# Reading a nanobody interface on a Myxococcota glutathione S-transferase, swap by swap

The target is a glutathione S-transferase from Myxococcota, one of a family of enzymes best known for attaching glutathione to reactive compounds. The binder is a 112-residue nanobody. Every structure here was computed, and every effect reported below comes from how a structure prediction model rated the interface, not from an experiment.

Target sequence: MSVTFYYTPQSSAGRIRVSLAELDIPHEVVRIDLRAGDQKKPDFLALNPNGKVPTVVIDGTPVFESVAIQIALGERYGVQKGLWPAPGSPEQLTALTWLAWGQVTLTGTLFRYMGNTSEYFPKEMHNEKQAEQALTEMRDLLRILDSRLDGRPYLTGERCTLVDLDLATMLGWGLMAAKIDIAELKNLQGWLGRIAERPAVKAAMAET

Starting nanobody: EVQLVESGGGLVQAGGSLRLSCVASGIYLSDGLNAWYRQPPGNERDWVATIFEDFTFYADSVKGRFTVSRDNAKNTLYLQMNSLEPEDTATYYCWDREADIWGQGTLVTVSS

Numbering simply counts along each chain, so it won't match the usual antibody schemes.

In the starting model, the nanobody sat across two kinds of surface. One was polar and largely basic: the target's R35, Q39, K40 and K52. CDR1 covered much of it through I27, Y28 and S30, while D54 of CDR2 paired with K52 and D96 of CDR3 with R35. The other was greasy: the target's F111, Y120, F121, P122 and M125, covered by the binder's L33, F52, F55, F57 and W95. At the edge, the binder's Y37 hydrogen-bonded to the target's E124, and D60 to N127 and Q130.

## 1. S30R and D96G

S30 in CDR1 hydrogen-bonded to the target's Q39, and D96 in CDR3 formed a salt bridge with R35. This mutant replaced the first with a large basic residue and the second with no side chain at all. It was computed to be strongly unfavorable, so the parent sequence stayed put. The model had no trustworthy placement for either new residue, so there are no new contacts to read. A likely reason is charge: R30 brought a positive group towards a basic surface, and G96 could not pair with R35.

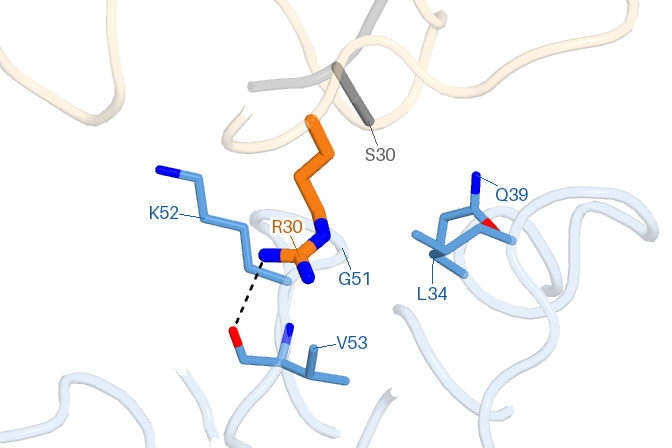
Close-up of S30R, with the old side chain in gray, the new one in orange and the target's L34, Q39, G51, K52 and V53 in blue. The close-ups each come from a single predicted structure, whose polar contacts are dashed; a bond that most other predictions lack is treated as absent in the text.

## 2. I27W and F55V

I27 in CDR1 lay against the target's R35. F55 in CDR2 packed on G108 and F111. The swaps enlarged one hydrophobic residue and trimmed the other. By the model, this mutant was about as likely to bind as the parent sequence, which was kept. W27 still covered R35, while V55 held F111 but lost G108, as its smaller size would suggest. Elsewhere, D96 lost its salt bridge with R35 and the binder's E53 gained contact with F111, so gains and losses may have roughly offset each other.

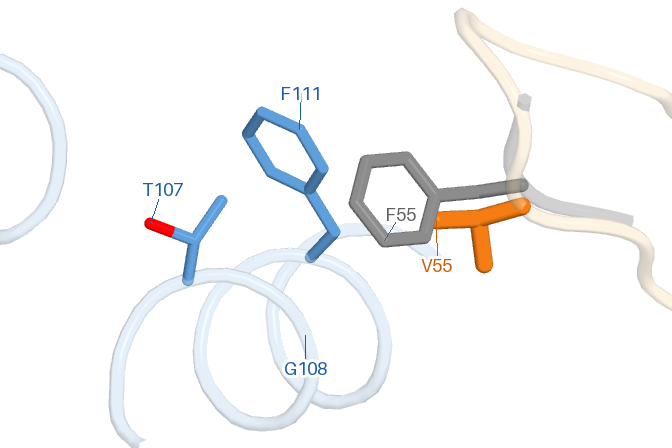
Close-up of F55V beside the target's T107, G108 and F111.

## 3. I27Q and S30Q

Both CDR1 positions came up again, this time with glutamine at each. In the parent sequence, I27 packed on the target's R35 and S30 hydrogen-bonded to Q39. The prediction barely moved, and neither swap was carried forward. Q27 exchanged packing for a hydrogen bond to R35. Q30 left Q39, packed on K52 and hydrogen-bonded to the backbone of V53. The likely lesson is that an uncharged polar side chain can find partners here, but these only replaced what was lost.

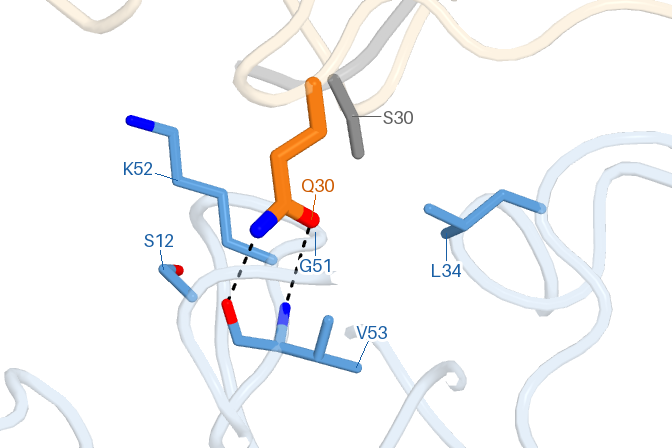
Close-up of S30Q, with the old binder laid onto the new pose, near the target's S12, L34, G51, K52 and V53.

## 4. F52Y and D54N

F52 in CDR2 packed on the target's F111, Y120 and F121, and its neighbor D54 made a salt bridge with K52. One swap added a hydroxyl to the ring; the other removed a negative charge. This mutant was predicted to bind about as tightly as the parent sequence, which again remained unchanged. Y52 kept all three aromatic neighbors, and N54 held K52 through a hydrogen bond instead. The binder's D31 also came to rest on K52, which may have helped make up for the lost charge.

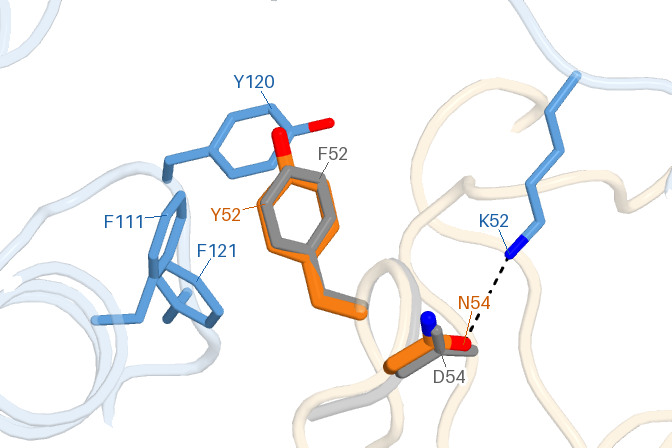
Close-up of F52Y and D54N with the target's K52, F111, Y120 and F121.

## 5. F55L and A99R

F55 still packed on the target's G108 and F111, while A99 in CDR3 made only marginal contact with R35. The pair put a smaller hydrophobic residue at 55 and a positive charge at 99. The model rated this mutant less likely to bind, and both swaps were dropped. L55 kept F111 but not G108. R99 gained nothing on R35, as might be expected of two like charges. S30 also lost its hydrogen bond to Q39, so the drop can't be pinned on one swap.

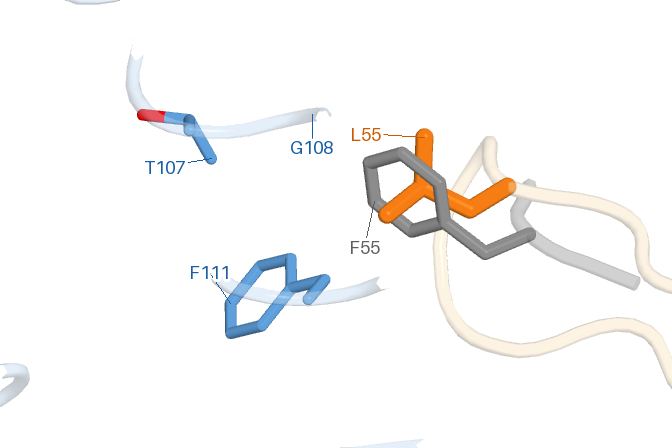
Close-up of F55L and the target's T107, G108 and F111.

## 6. S30D and G32F

S30 hydrogen-bonded to the target's Q39, and G32, also in CDR1, had no lasting contact. Here position 30 became acidic and position 32 aromatic. This mutant was predicted to bind more tightly, and both swaps entered the parent sequence. D30 kept Q39 and added a salt bridge with K40; F32 packed on L34 and R35. A negative charge suits this basic patch, and a large ring can cover surface that glycine can't, though the two effects were not separated.

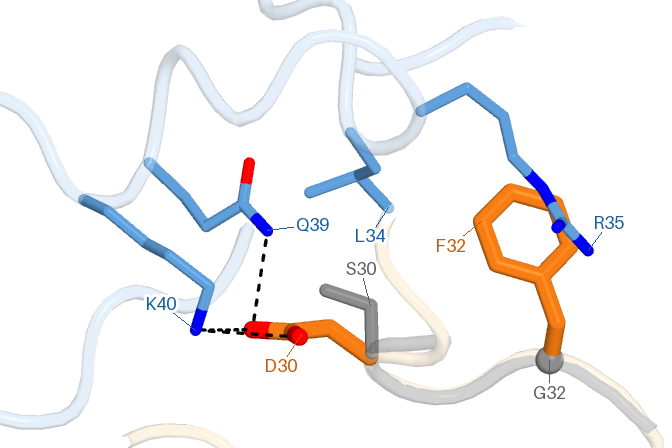
Close-up of S30D and G32F over the target's L34, R35, Q39 and K40.

## 7. F55M and E98K

In the new parent sequence, F55 packed on the target's T107, G108 and F111, and E98 in CDR3 hydrogen-bonded to Y120. The swaps gave 55 a flexible, unbranched side chain and reversed the charge at 98. This mutant was much less likely to bind, by the model, and the parent sequence was retained. Neither new residue was placed with any confidence. One plausible problem is K98, a positive charge introduced close to the target's R35.

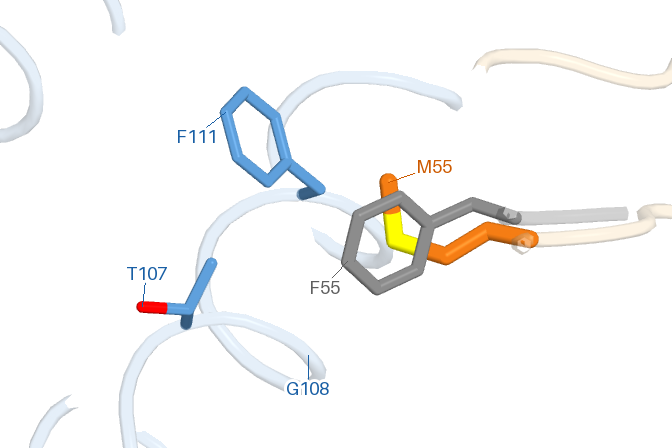
Close-up of F55M by the target's T107, G108 and F111.

## 8. L33F and D96W

L33 in CDR1 packed on the target's Y120, F121 and P122, and D96 made its salt bridge with R35. Both positions received large aromatic residues. The result was computed to be unfavorable, and neither swap was kept. F33 held F121 and P122 and reached M125, but let go of Y120. W96 only grazed R35, and I27 and Y28 lost their packing on that same arginine. An uncharged ring can't replace the salt bridge, which probably contributed.

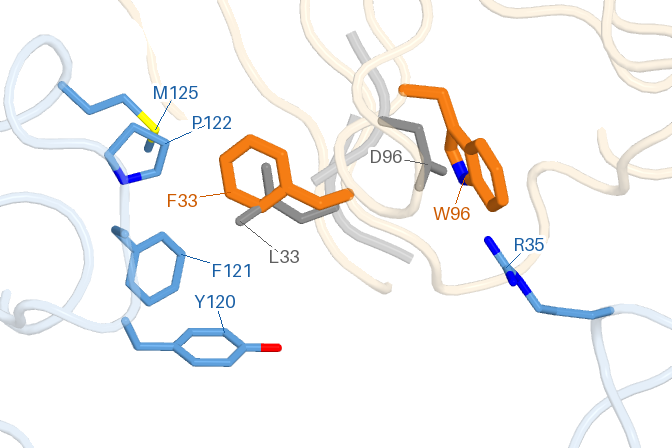
Close-up of L33F and D96W among the target's R35, Y120, F121, P122 and M125.

## 9. F57S and Y58F

F57 in CDR2 was buried among the target's F111, R112, G115, F121 and M125, while Y58 lightly touched Q130. Serine went in at 57, and 58 lost its hydroxyl. The model predicted weaker binding, leaving the parent sequence as before. S57 reached only M125, and F58 had no steady partner. Serine is probably too small and too polar to fill phenylalanine's place, although D54 also lost its salt bridge with K52.

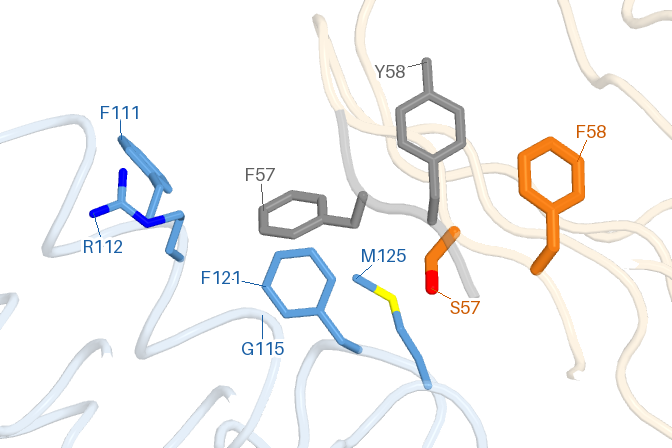
Close-up of F57S and Y58F facing the target's F111, R112, G115, F121 and M125.

## 10. D31E and L33R

D31 in CDR1 formed a salt bridge with the target's K52, and L33 packed on Y120, F121 and P122. The first swap lengthened an acid; the second put a positive charge in a hydrophobic spot. This mutant was predicted to bind far more weakly, so neither swap went forward. The model settled on no reliable position for E31 or R33. Arginine's charge is a poor match for the greasy surface under L33, which makes it the likelier culprit.

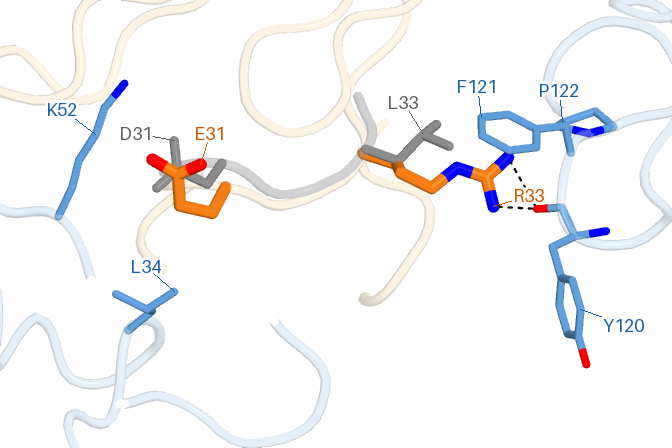
Close-up of L33R and D31E near the target's L34, K52, Y120, F121 and P122.

## 11. D30E and T50F

D30 hydrogen-bonded to the target's Q39 and paired with K40, and T50 in CDR2 packed on M125. One swap lengthened the acid, and the other placed a bulky ring at 50. By the model's reckoning this was a heavily unfavorable combination, and it was set aside. E30 paired with both K40 and K52 but lost Q39. F50 touched G115, F121 and M125. Those contacts look richer, not poorer, so they don't explain so large a drop; crowding by F50 is only a guess.

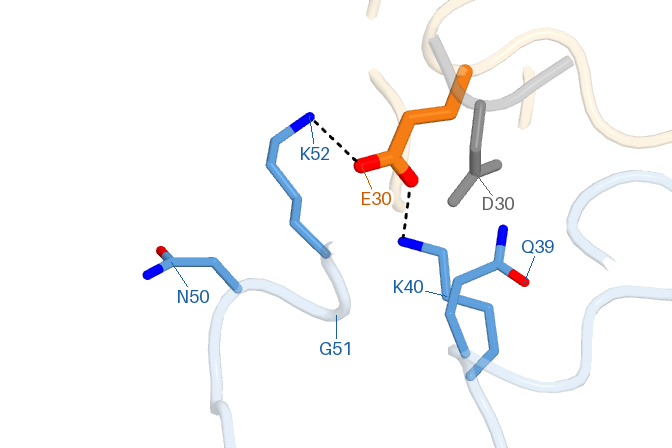
Close-up of D30E around the target's Q39, K40, N50, G51 and K52.

## 12. I27D and F32Y

I27 packed on the target's R35, and F32 on L34 and R35. Aspartate replaced the first and tyrosine the second. The mutant was less likely to bind, by the model, and the parent sequence held. D27 made only slight contact with R35 and formed no salt bridge, while Y32 had no steady contact. D30 also lost its hydrogen bond to Q39. The lost packing fits the drop, but the contacts don't show why a ring so like phenylalanine came away.

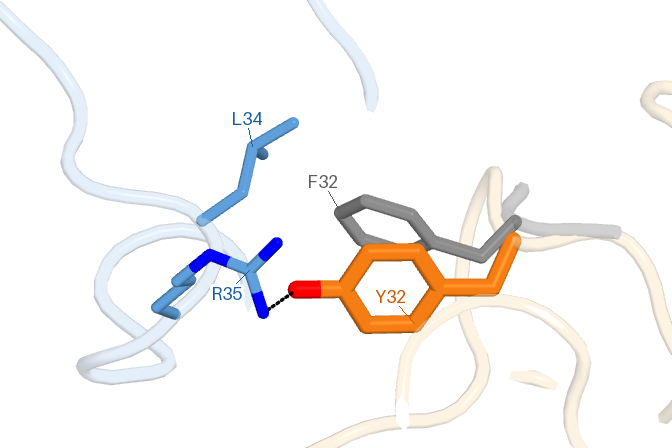
Close-up of F32Y and the target's L34 and R35.

## 13. F32S and W95E

F32 covered the target's L34 and R35, and W95 in CDR3 packed on P122. Both aromatic residues gave way to polar ones. This was computed to be unfavorable, and both originals stayed. S32 managed a hydrogen bond to R35, but E95 found no steady partner. The binder's R97 shifted onto P122 and lost its hydrogen bond to the backbone of Y120. A charged side chain has little to offer a proline, a likely part of the loss.

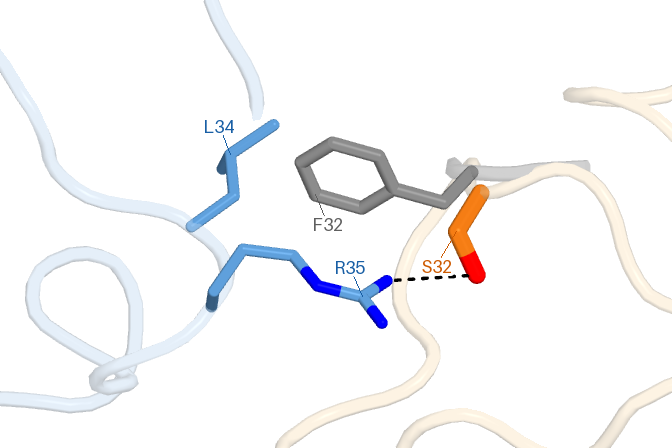
Close-up of F32S with the target's L34 and R35.

## 14. D31E and T50S

D31 paired with the target's K52, and T50 packed on M125. The longer acid returned at 31, now alongside a slightly smaller residue at 50. The model judged this mutant more likely to bind, and E31 and S50 joined the parent sequence. E31 kept the salt bridge and also packed on K52, plausibly thanks to its extra length. S50 still touched M125. Some packing was lost, by Y28 on R35 and by L33 on P122, so the net gain isn't fully explained.

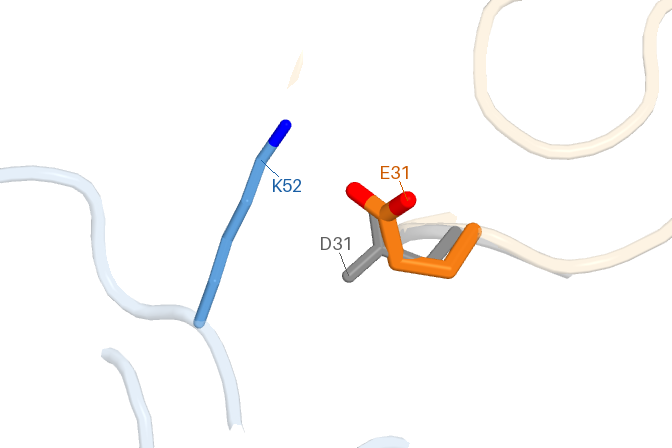
Close-up of D31E and the target's K52.

## 15. F57W and A99D

F57 packed on the target's G115, F121 and M125, while A99 only brushed R35. The swaps brought in a larger aromatic residue at 57 and an acid at 99. This mutant was predicted to bind more tightly, and both swaps were adopted. W57 packed on F111 as well as the original three and hydrogen-bonded to the backbone of F111. D99 formed a salt bridge with R35. Greater aromatic size and opposite charge are the likely reasons, but their shares are unknown.

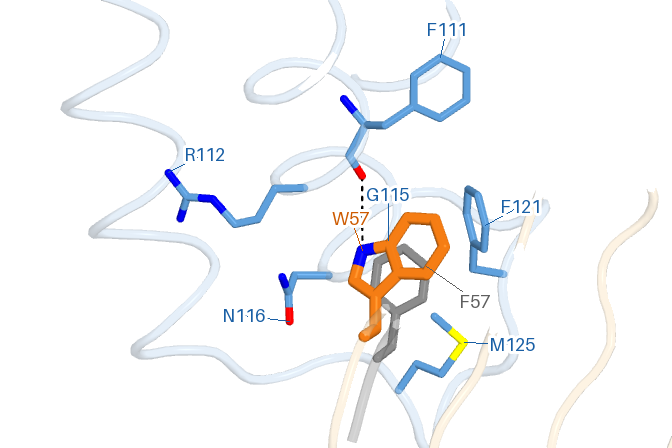
Close-up of F57W surrounded by the target's F111, R112, G115, N116, F121 and M125.

## The overall best design

That last mutant was the best of all, computed to be far more favorable than the starting nanobody. It carries S30D, D31E, G32F, T50S, F57W and A99D.

Final nanobody: EVQLVESGGGLVQAGGSLRLSCVASGIYLDEFLNAWYRQPPGNERDWVASIFEDFTWYADSVKGRFTVSRDNAKNTLYLQMNSLEPEDTATYYCWDREDDIWGQGTLVTVSS

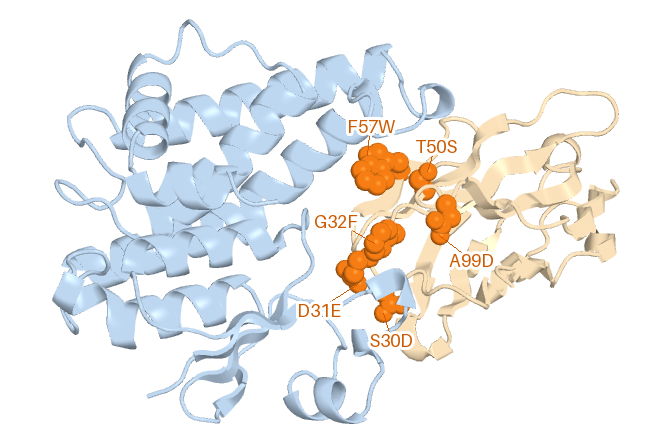
The whole final complex, with the target in pale blue, the binder in pale orange and the side chains that differ from the start as orange spheres.

## What this target wants from a binder

Every mutant changed two positions at once, so these are leanings in the predictions, not isolated effects.

For the target's basic patch, the predictions favor acids placed with care. In the final model, D30 met K40, E31 and D54 met K52, and D96 and D99 met R35. Exact length seemed to matter: glutamate arrived at 31 in a favorable pair, but at 30 in a very unfavorable one. Basic residues at 30, 98 and 99 all appeared in unfavorable mutants, as did both replacements of D96. An acid isn't welcome everywhere, since I27D also came with a loss.

Next to that patch, position 32 favored phenylalanine over the glycine, tyrosine and serine seen there. Position 27 tolerated tryptophan or glutamine.

For the greasy surface, the predictions favor broad hydrophobic side chains: leucine at 33, phenylalanine or tyrosine at 52, phenylalanine at 55, tryptophan at 57 and tryptophan at 95. At 55, valine came out even, while leucine and methionine came with losses. Avoid charge at 33 and 95, and small polar residues at 57. Bigger isn't always better, though: L33F and T50F both sat in unfavorable mutants, and the small serine at 50 was part of a favorable one.